Side-chain swaps in a minibinder against a STAS domain-containing protein

The target is a STAS domain-containing protein: MSMTAQATKACQLQQGLLKIRPSGPRLSDREASILASKVGSIMRERGKSVKRLELDLSEVYTMSITALGMCLEFERMAKERKVPLVLHDVSEPICEVLRLLRLDRLLGGTPKPRPWSIRRRRAA

The starting binder is: DEEFRRFVEEAFDANVSAGDIGEAFREPKRRAEALANARYARDPFKPVAVDLLFSVEGDFTVLTLRIELQNAAGEVRVVEVPVKRPIQ

The two are predicted to dock like this:
């Protein structure tokens, strides 16, 4: 199966929701490039029917530099069409990487447990 | 390899300093590919994938140059050169 066919399975547009779910644990330069190209194609061809972009990072614990660029490109595409981009289920390691690189604005729509402020880790 | 390690250290500092812009991420990737291709130019094992990868290991943020190498017989080797920085 080609990387393009794998990218097709990772991108699904249903009822206005464009869901993008990269394979993990490592989001490589190659997969990121292919996904960026595929999402770009979908947005050019059917962008008017896209109401929301959702990037599911639930399986991702390591990100290539190209994958970080992919996230910025998705943010740009979403802003151009005035639709939200939501990063879903971002692991704490990736949250820390985003903070380090001053890309934590991408977490603005991502639900993370607020238990940090209510000391959830002490209950563990 | 000292040359790889120095490159990764420079790439780490550059990416942290930039903090933005998709095109800024492409320059370190191209340089990483060029460095790997030069290093293995006369080796039977050739680079087939070159990645600069961010991760977290314990209290450290890590940038790793990962080079996947393959020879004519299809044998695969992986070379990884990590640089770690304490989480601030």
């Amino acid at each position: 199966m080609s990387m393009t066919a794998q990218a097709t399975k990772a991108c699904q547009l249903q009822q206005g929701l464009l869901k993008i779910r990269p394979s993990g644990p490592r989001l490589s330069d190659r997969e990121a490039s292919i996904l960026a190209s595929k999402v770009g194609s979908i947005m050019r061809e059917r962008g008017k029917s896209v109401k929301r972009l959702e990037l599911d990072l639930s399986e991702v614990y390591t990100m290539s530099i190209t994958a970080l660029g992919m996230c910025l490109e998705f943010e740009r595409m979403a802003k151009e069409r005035k639709v939200p981009l939501v990063l879903h289920d971002v692991s704490e390691p990736i949250c820390e990487v985003l903070r380090l690189l001053r890309l934590d604005r991408l977490l603005g729509g991502t639900p993370k447990p607020r238990p940090w402020s209510i000391r959830r880790r002490r209950a563990a | 390899d000292e040359e790889f390690r120095r490159f990764v250290e420079e790439a780490f500092d550059a990416n942290v300093s930039a903090g933005d812009i998709g095109e800024a991420f492409r320059e370190p990737k191209r340089r990483a590919e060029a460095l790997a291709n030069a290093r293995y130019a006369r080796d039977p094992f050739k680079p087939v994938a070159v990645d600069l990868l961010f991760s977290v290991e314990g209290d450290f943020t890590v940038l790793t140059l990962r080079i996947e190498l393959q020879n004519a017989a299809g044998e695969v080797r992986v070379v990884e050169v990590p640089v770690k920085r304490p989480i601030q």

All structures and changes in binding described here are computed predictions, untested by measurement.

In the first round, K29M/L53K scores far below the starting design. The binder's Lys29, in helix 2, forms a salt bridge with target Asp29, while its Leu53, in strand 1, lies against target Arg26, Thr62 and Ser64. The variant cannot be placed reliably, but losing the bridge and bringing a positive charge near Arg26 are both plausible costs.

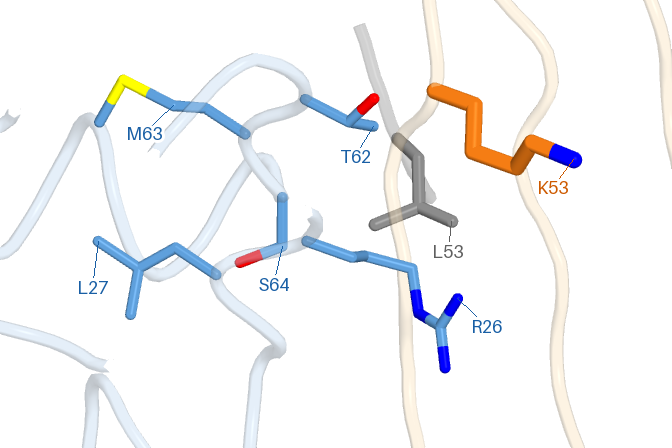
L53K overlaid on the earlier pose, with the old side chain gray, the new one orange, and target Arg26, Thr62, Ser64 and their neighbours blue. These views use one predicted model apiece and draw its polar contacts as dashes; some don't hold up in repeat predictions, and the text doesn't count them.

R5N is predicted to diminish binding sharply. Neither residue at this helix 1 position keeps a hold on the target, although the binder's Phe12 loses contact with target Leu100. An indirect effect on the helix is possible; direct contacts offer no explanation.

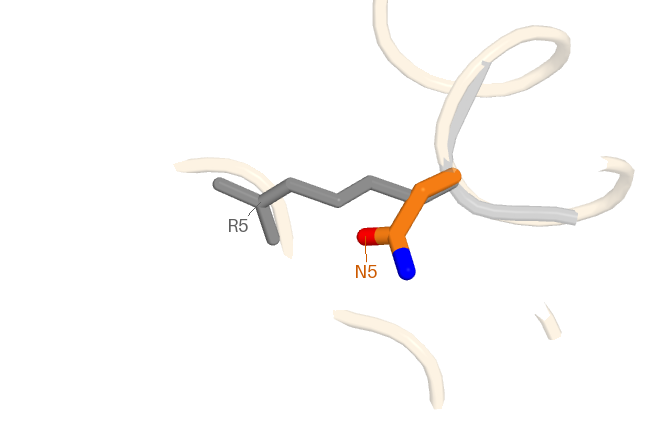
R5N, with the old binder overlaid on the new pose and no target residue close enough to draw.

N15Q/F25D/R66E underperforms heavily in silico, leaving no dependable pose. The binder's Phe25 covers target Ile65, Leu68, Gly69 and Leu72, a nonpolar patch where aspartate would probably be costly to bury. The other swaps may contribute, since binder Asn15 grazes target Ile65 and Leu101, and binder Arg66 rests on target Arg26.

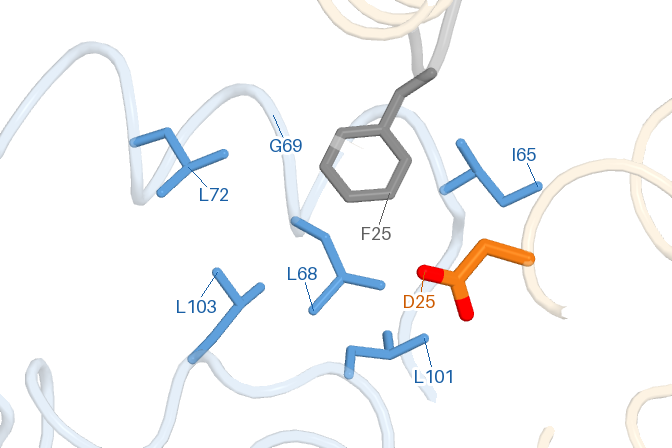
F25D overlaid on the earlier pose, near target Ile65, Leu68, Gly69 and Leu72.

With F25L, computed binding is about unchanged, and the parent sequence stays. Leucine keeps target Ile65 and Leu68 but lets go of Gly69 and Leu72. Elsewhere, binder Val16 gains a backbone hydrogen bond to target Arg102, and binder Lys29 meets Ile65. An aromatic ring thus seems optional here.

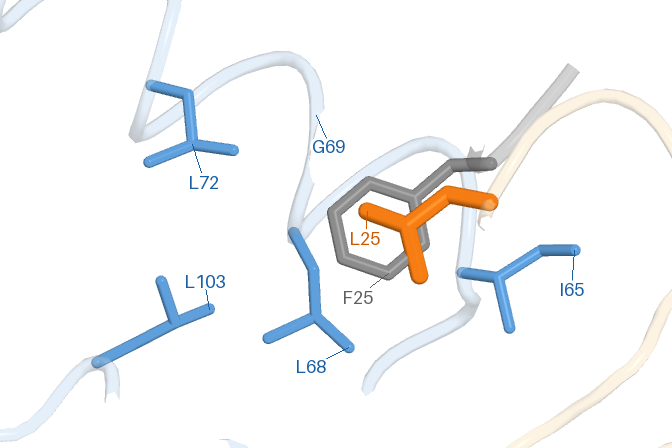
F25L beside target Ile65, Leu68, Gly69 and Leu72.

F12W/F54Y outperforms the parent sequence in silico and replaces it. The binder's Trp12 leans on target Leu100, as phenylalanine does. Its Tyr54, in strand 1, retains a backbone hydrogen bond with target Met63 and contacts with Ile65, Leu68, Val97 and Leu101, and now reaches Leu100 too. Fuller coverage of this hydrophobic surface may help, though neither swap can be credited alone.

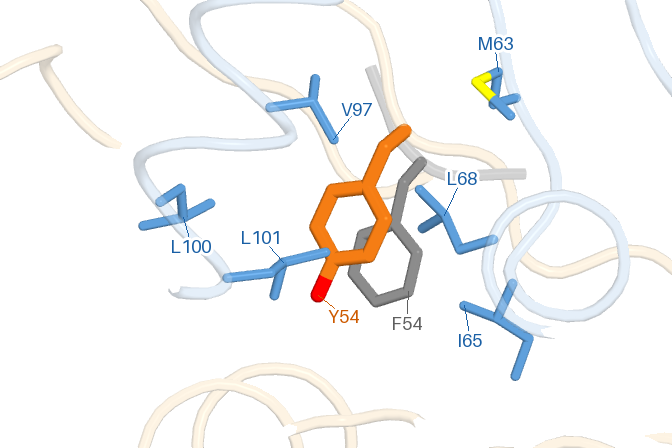
F54Y among target Met63, Ile65, Leu68, Val97, Leu100 and Leu101.

L52Q scores level with the parent sequence and is not kept. Glutamine preserves both the packing against target Ile65 and the hydrogen bond to it, although binder Ile21 parts from target Leu103. That bond joins main-chain atoms, which may explain why a polar side chain is tolerated.

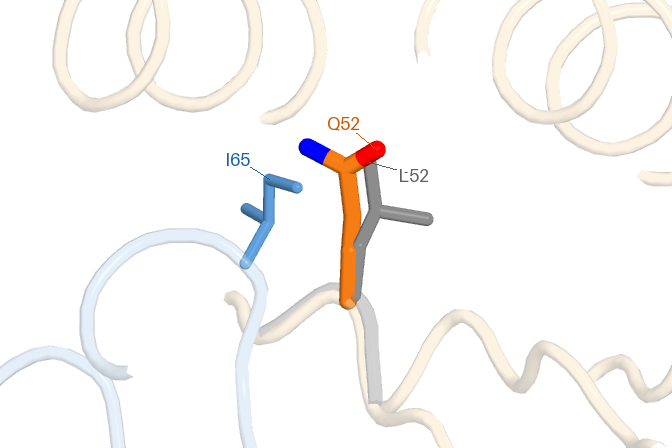
L52Q next to target Ile65.

Computed binding goes down steeply with Y54V. Valine holds the backbone bond to target Met63 but falls short of Leu100 and Leu101. The binder shifts, gaining some contacts while its Val16, Ser55 and Val56 leave target Leu100, Thr62 and Pro93, respectively. This isolated swap suggests that position 54 needs bulk to span the hydrophobic surface.

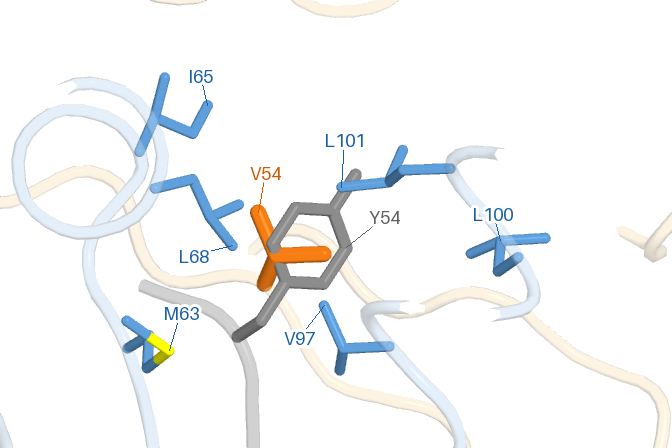
Y54V with target Met63, Val97, Leu100 and Leu101.

W12F/Y54L/V76K scores far below the parent sequence. The binder's Leu54 reaches target Leu101 but misses Leu100, which also loses binder residues 12 and 16. Position 76, in strand 3, has no lasting target contact either way. Uncovering Leu100 is a likely cost, though the swaps' effects cannot be separated.

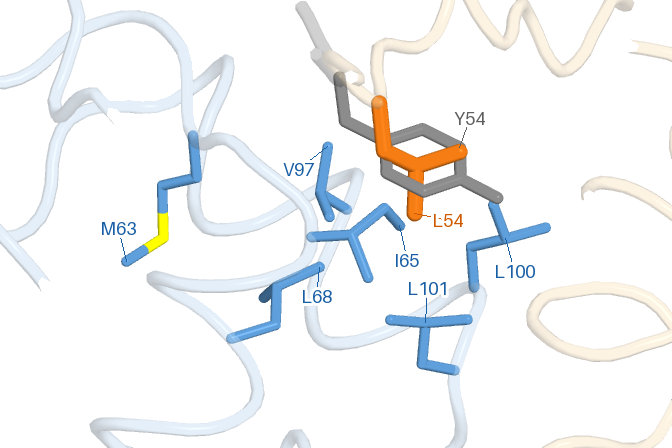
Y54L with target Leu68, Val97, Leu100 and Leu101.

For V16T/Y54V/Q88V, the prediction is greatly diminished binding. The binder's Thr16 gives up valine's contact with target Leu100 and its backbone bond to Arg102, and binder Trp12 also leaves Leu100. Loop residue 88 loses only a glancing contact with target Arg119. The binder's Val54 again misses Leu100 and Leu101, and could account for the drop by itself.

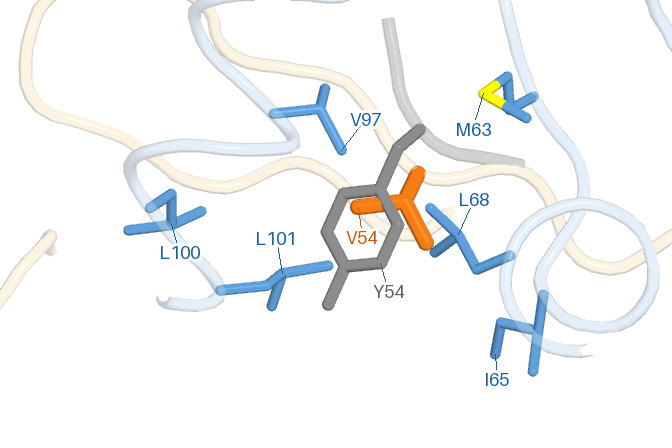
Y54V near target Ile65, Leu68, Leu100 and Leu101.

I21F/G22Y/I87N underperforms in silico. In binder helix 2, Phe21 trades target Leu103 for Ile65 and Leu68, while Tyr22 settles on target Leu72 and hydrogen-bonds to Glu73. Meanwhile, target Glu96 loses binder Val56 and is only brushed by Asn87. The new contacts apparently fail to repay those surrendered.

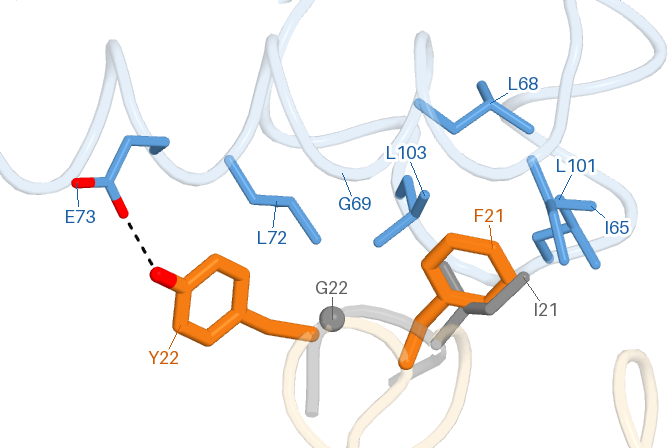
I21F and G22Y facing target Ile65, Leu68, Leu72, Glu73 and Leu103.

A34E/Y54W/S55G is predicted to boost binding and becomes the parent sequence. The binder's Trp54 releases target Ile65 but keeps Leu68, Val97, Leu100, Leu101 and the Met63 backbone bond. Binder residues 53 and 55 no longer press on target Thr62, and Glu34, in helix 2, has no steady partner on the target. The broad indole may fill the hydrophobic site better, but this round does not isolate it.

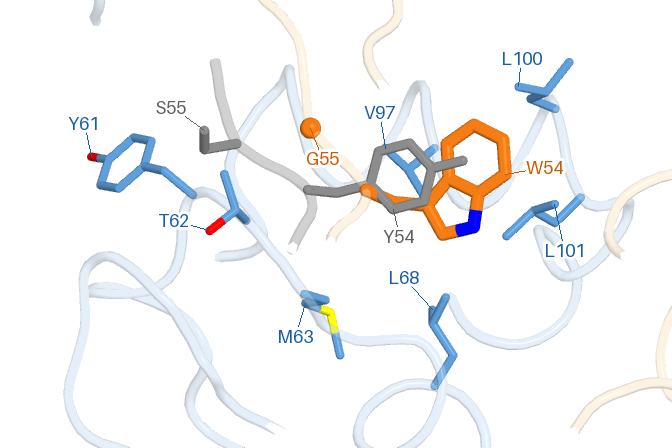
Y54W and S55G with target Thr62, Met63, Leu68, Val97, Leu100 and Leu101.

P86D sends computed binding far down. Neither residue at this strand 3 position engages the target steadily, yet the pose moves and binder Val56 and Ile87 both lose target Glu96. Proline's rigid backbone may help position the adjoining loop.

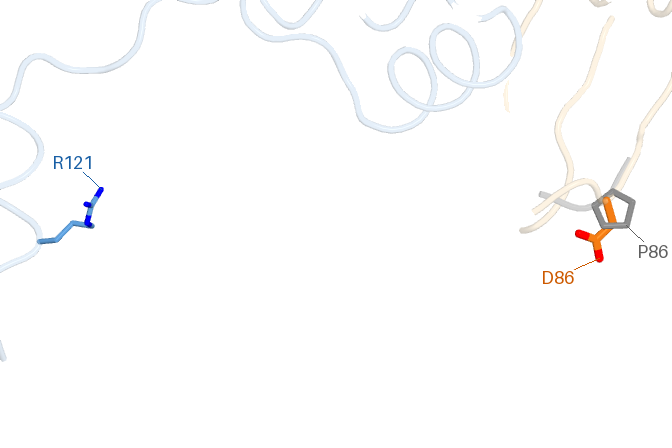
P86D near target Arg121.

L52K/W54F scores far below the parent sequence, and its placement is uncertain. Both swaps affect strand residues that bond to the target backbone, at Ile65 and Met63. Since glutamine is tolerated at 52 and the starting design docks with Phe54, the cause may be the new charge, the smaller ring in this changed background, or both.

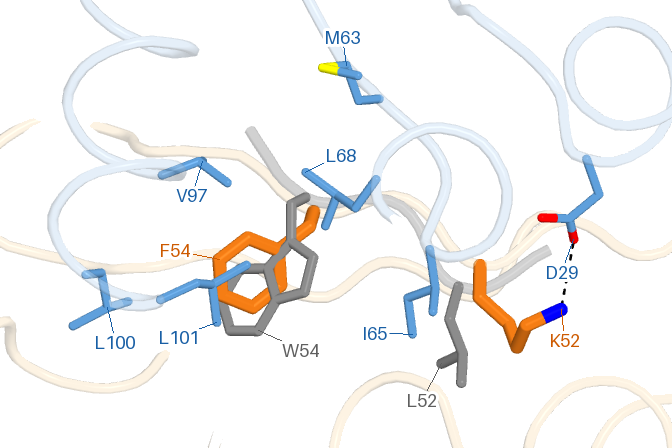
W54F and L52K with target Asp29, Met63, Ile65 and Leu100.

N15D/D59N is predicted to diminish binding severely. In the parent sequence, Asn15 sits against target Ile65 and Leu101, whereas aspartate merely skims Leu101. The binder's loop residue Asp59 touches target Arg119 and hydrogen-bonds to the Arg120 backbone; asparagine does neither. Adding charge beside nonpolar residues and removing it beside arginines could each be costly.

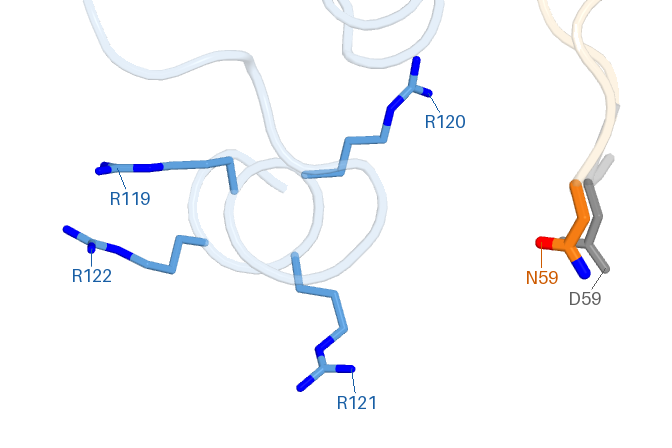
D59N beside target Arg119, Arg120, Arg121 and Arg122.

D20V/F25V/L53W underperforms by a wide margin in silico. The binder's Trp53 spreads over the target loops at Arg26 to Ser28 and Thr62 to Ser64. However, its Val20 exchanges a salt bridge with target Arg105 for nonpolar contacts, its Val25 loses target Leu68, and its Lys29 and Asp51 lose interactions with target Asp29. These losses may outweigh the tryptophan's wider reach.

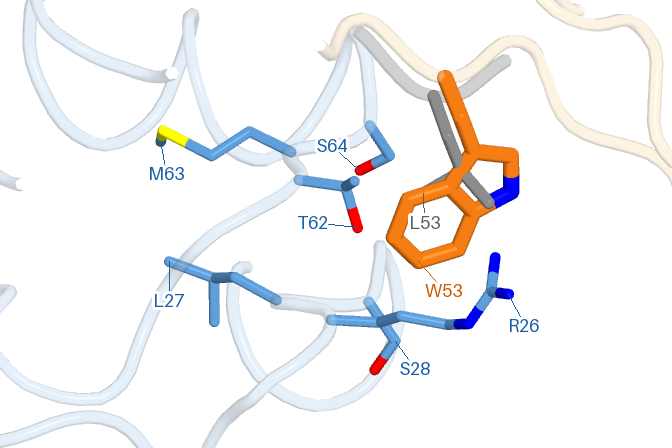
L53W against target Arg26, Leu27, Ser28, Thr62, Met63 and Ser64.

With P28N, computed binding goes up, and the swap is carried forward. Both residues only graze target Ile65, but nearby binder Phe25 gains contact with target Leu72. Replacing proline may let helix 2 settle more closely onto the hydrophobic patch.

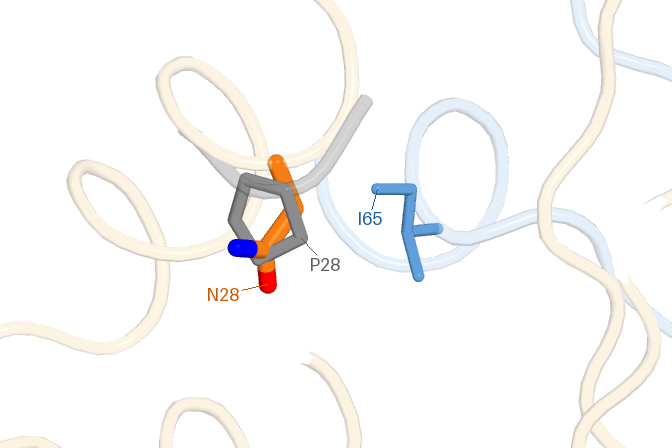
P28N next to target Ile65.

D51N/L53N/I87Y scores below the new parent sequence. The binder's Asn51 loses target Ser28 and the hydrogen bond to the Asp29 backbone, its Asn53 loses target Arg26, and its Tyr87 stays on target Glu96. Binder Phe25 also slips from target Gly69 and Leu103. A looser fit along strand 1 may contribute, despite a new backbone bond from binder Ala18 to target Arg102.

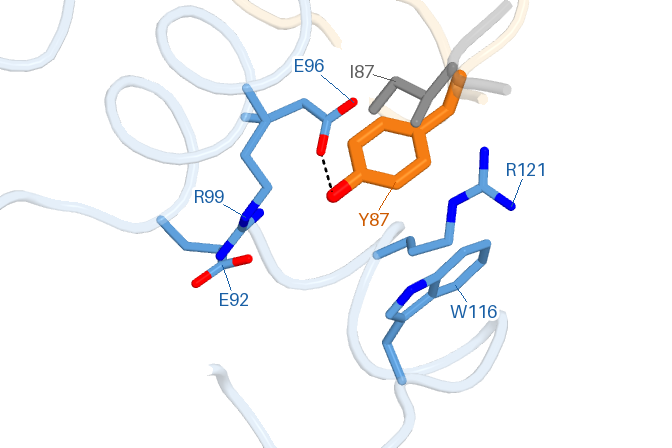
I87Y among target Glu92, Glu96, Arg99, Trp116 and Arg121.

Computed binding goes down with N28F/R66Y/I87H. The binder's Tyr66 remains on target Arg26 without the like-charge pairing, but its His87 hardly reaches target Glu96 and its Phe28 only brushes target Ile65. Binder Asp51 switches its hydrogen bonding from the target's Asp29 backbone to Ser64 and Thr66, ending up near Asp29's negative charge. Any relief at Arg26 seems to be outweighed.

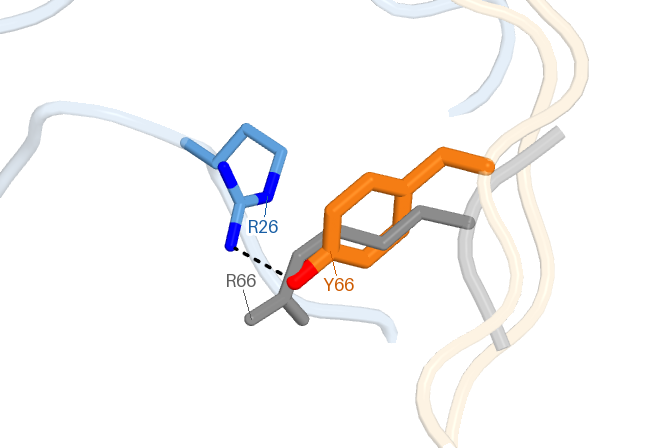
R66Y beside target Arg26.

The best design carries F12W/P28N/A34E/F54W/S55G and far outperforms the start in silico, with a confidently modelled interface: DEEFRRFVEEAWDANVSAGDIGEAFRENKRRAEELANARYARDPFKPVAVDLLWGVEGDFTVLTLRIELQNAAGEVRVVEVPVKRPIQ

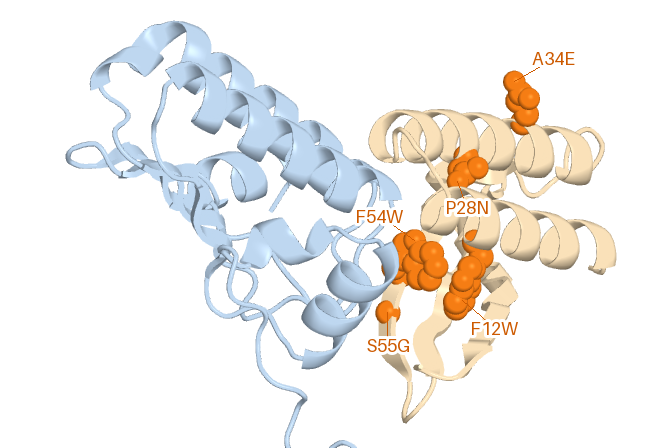
The whole final complex, with the target pale blue, the binder pale orange and side chains that differ from the start as orange spheres.

Against this target, the predictions favor a binder strand whose residues 52 and 54 pair with the backbone of target Ile65 and Met63. They prefer a large aromatic at 54, reaching target Leu100 and Leu101, with binder Trp12 and Val16 also covering Leu100. In helix 2, they accept phenylalanine or leucine at 25 and prefer asparagine to proline at 28. Around this core, the higher-scoring designs keep Lys29 and Asp51 by target Asp29, Leu53 by target Arg26 and Ser64, and Ile87 on target Glu96, although that evidence comes from combined swaps.

The predictions disfavor a small side chain at 54, and also R5N and P86D, even though those positions lack steady target contacts. More tentatively, they argue against placing charges beside the hydrophobic patch or removing the binder's Asp20 and Asp59, which meet target arginines.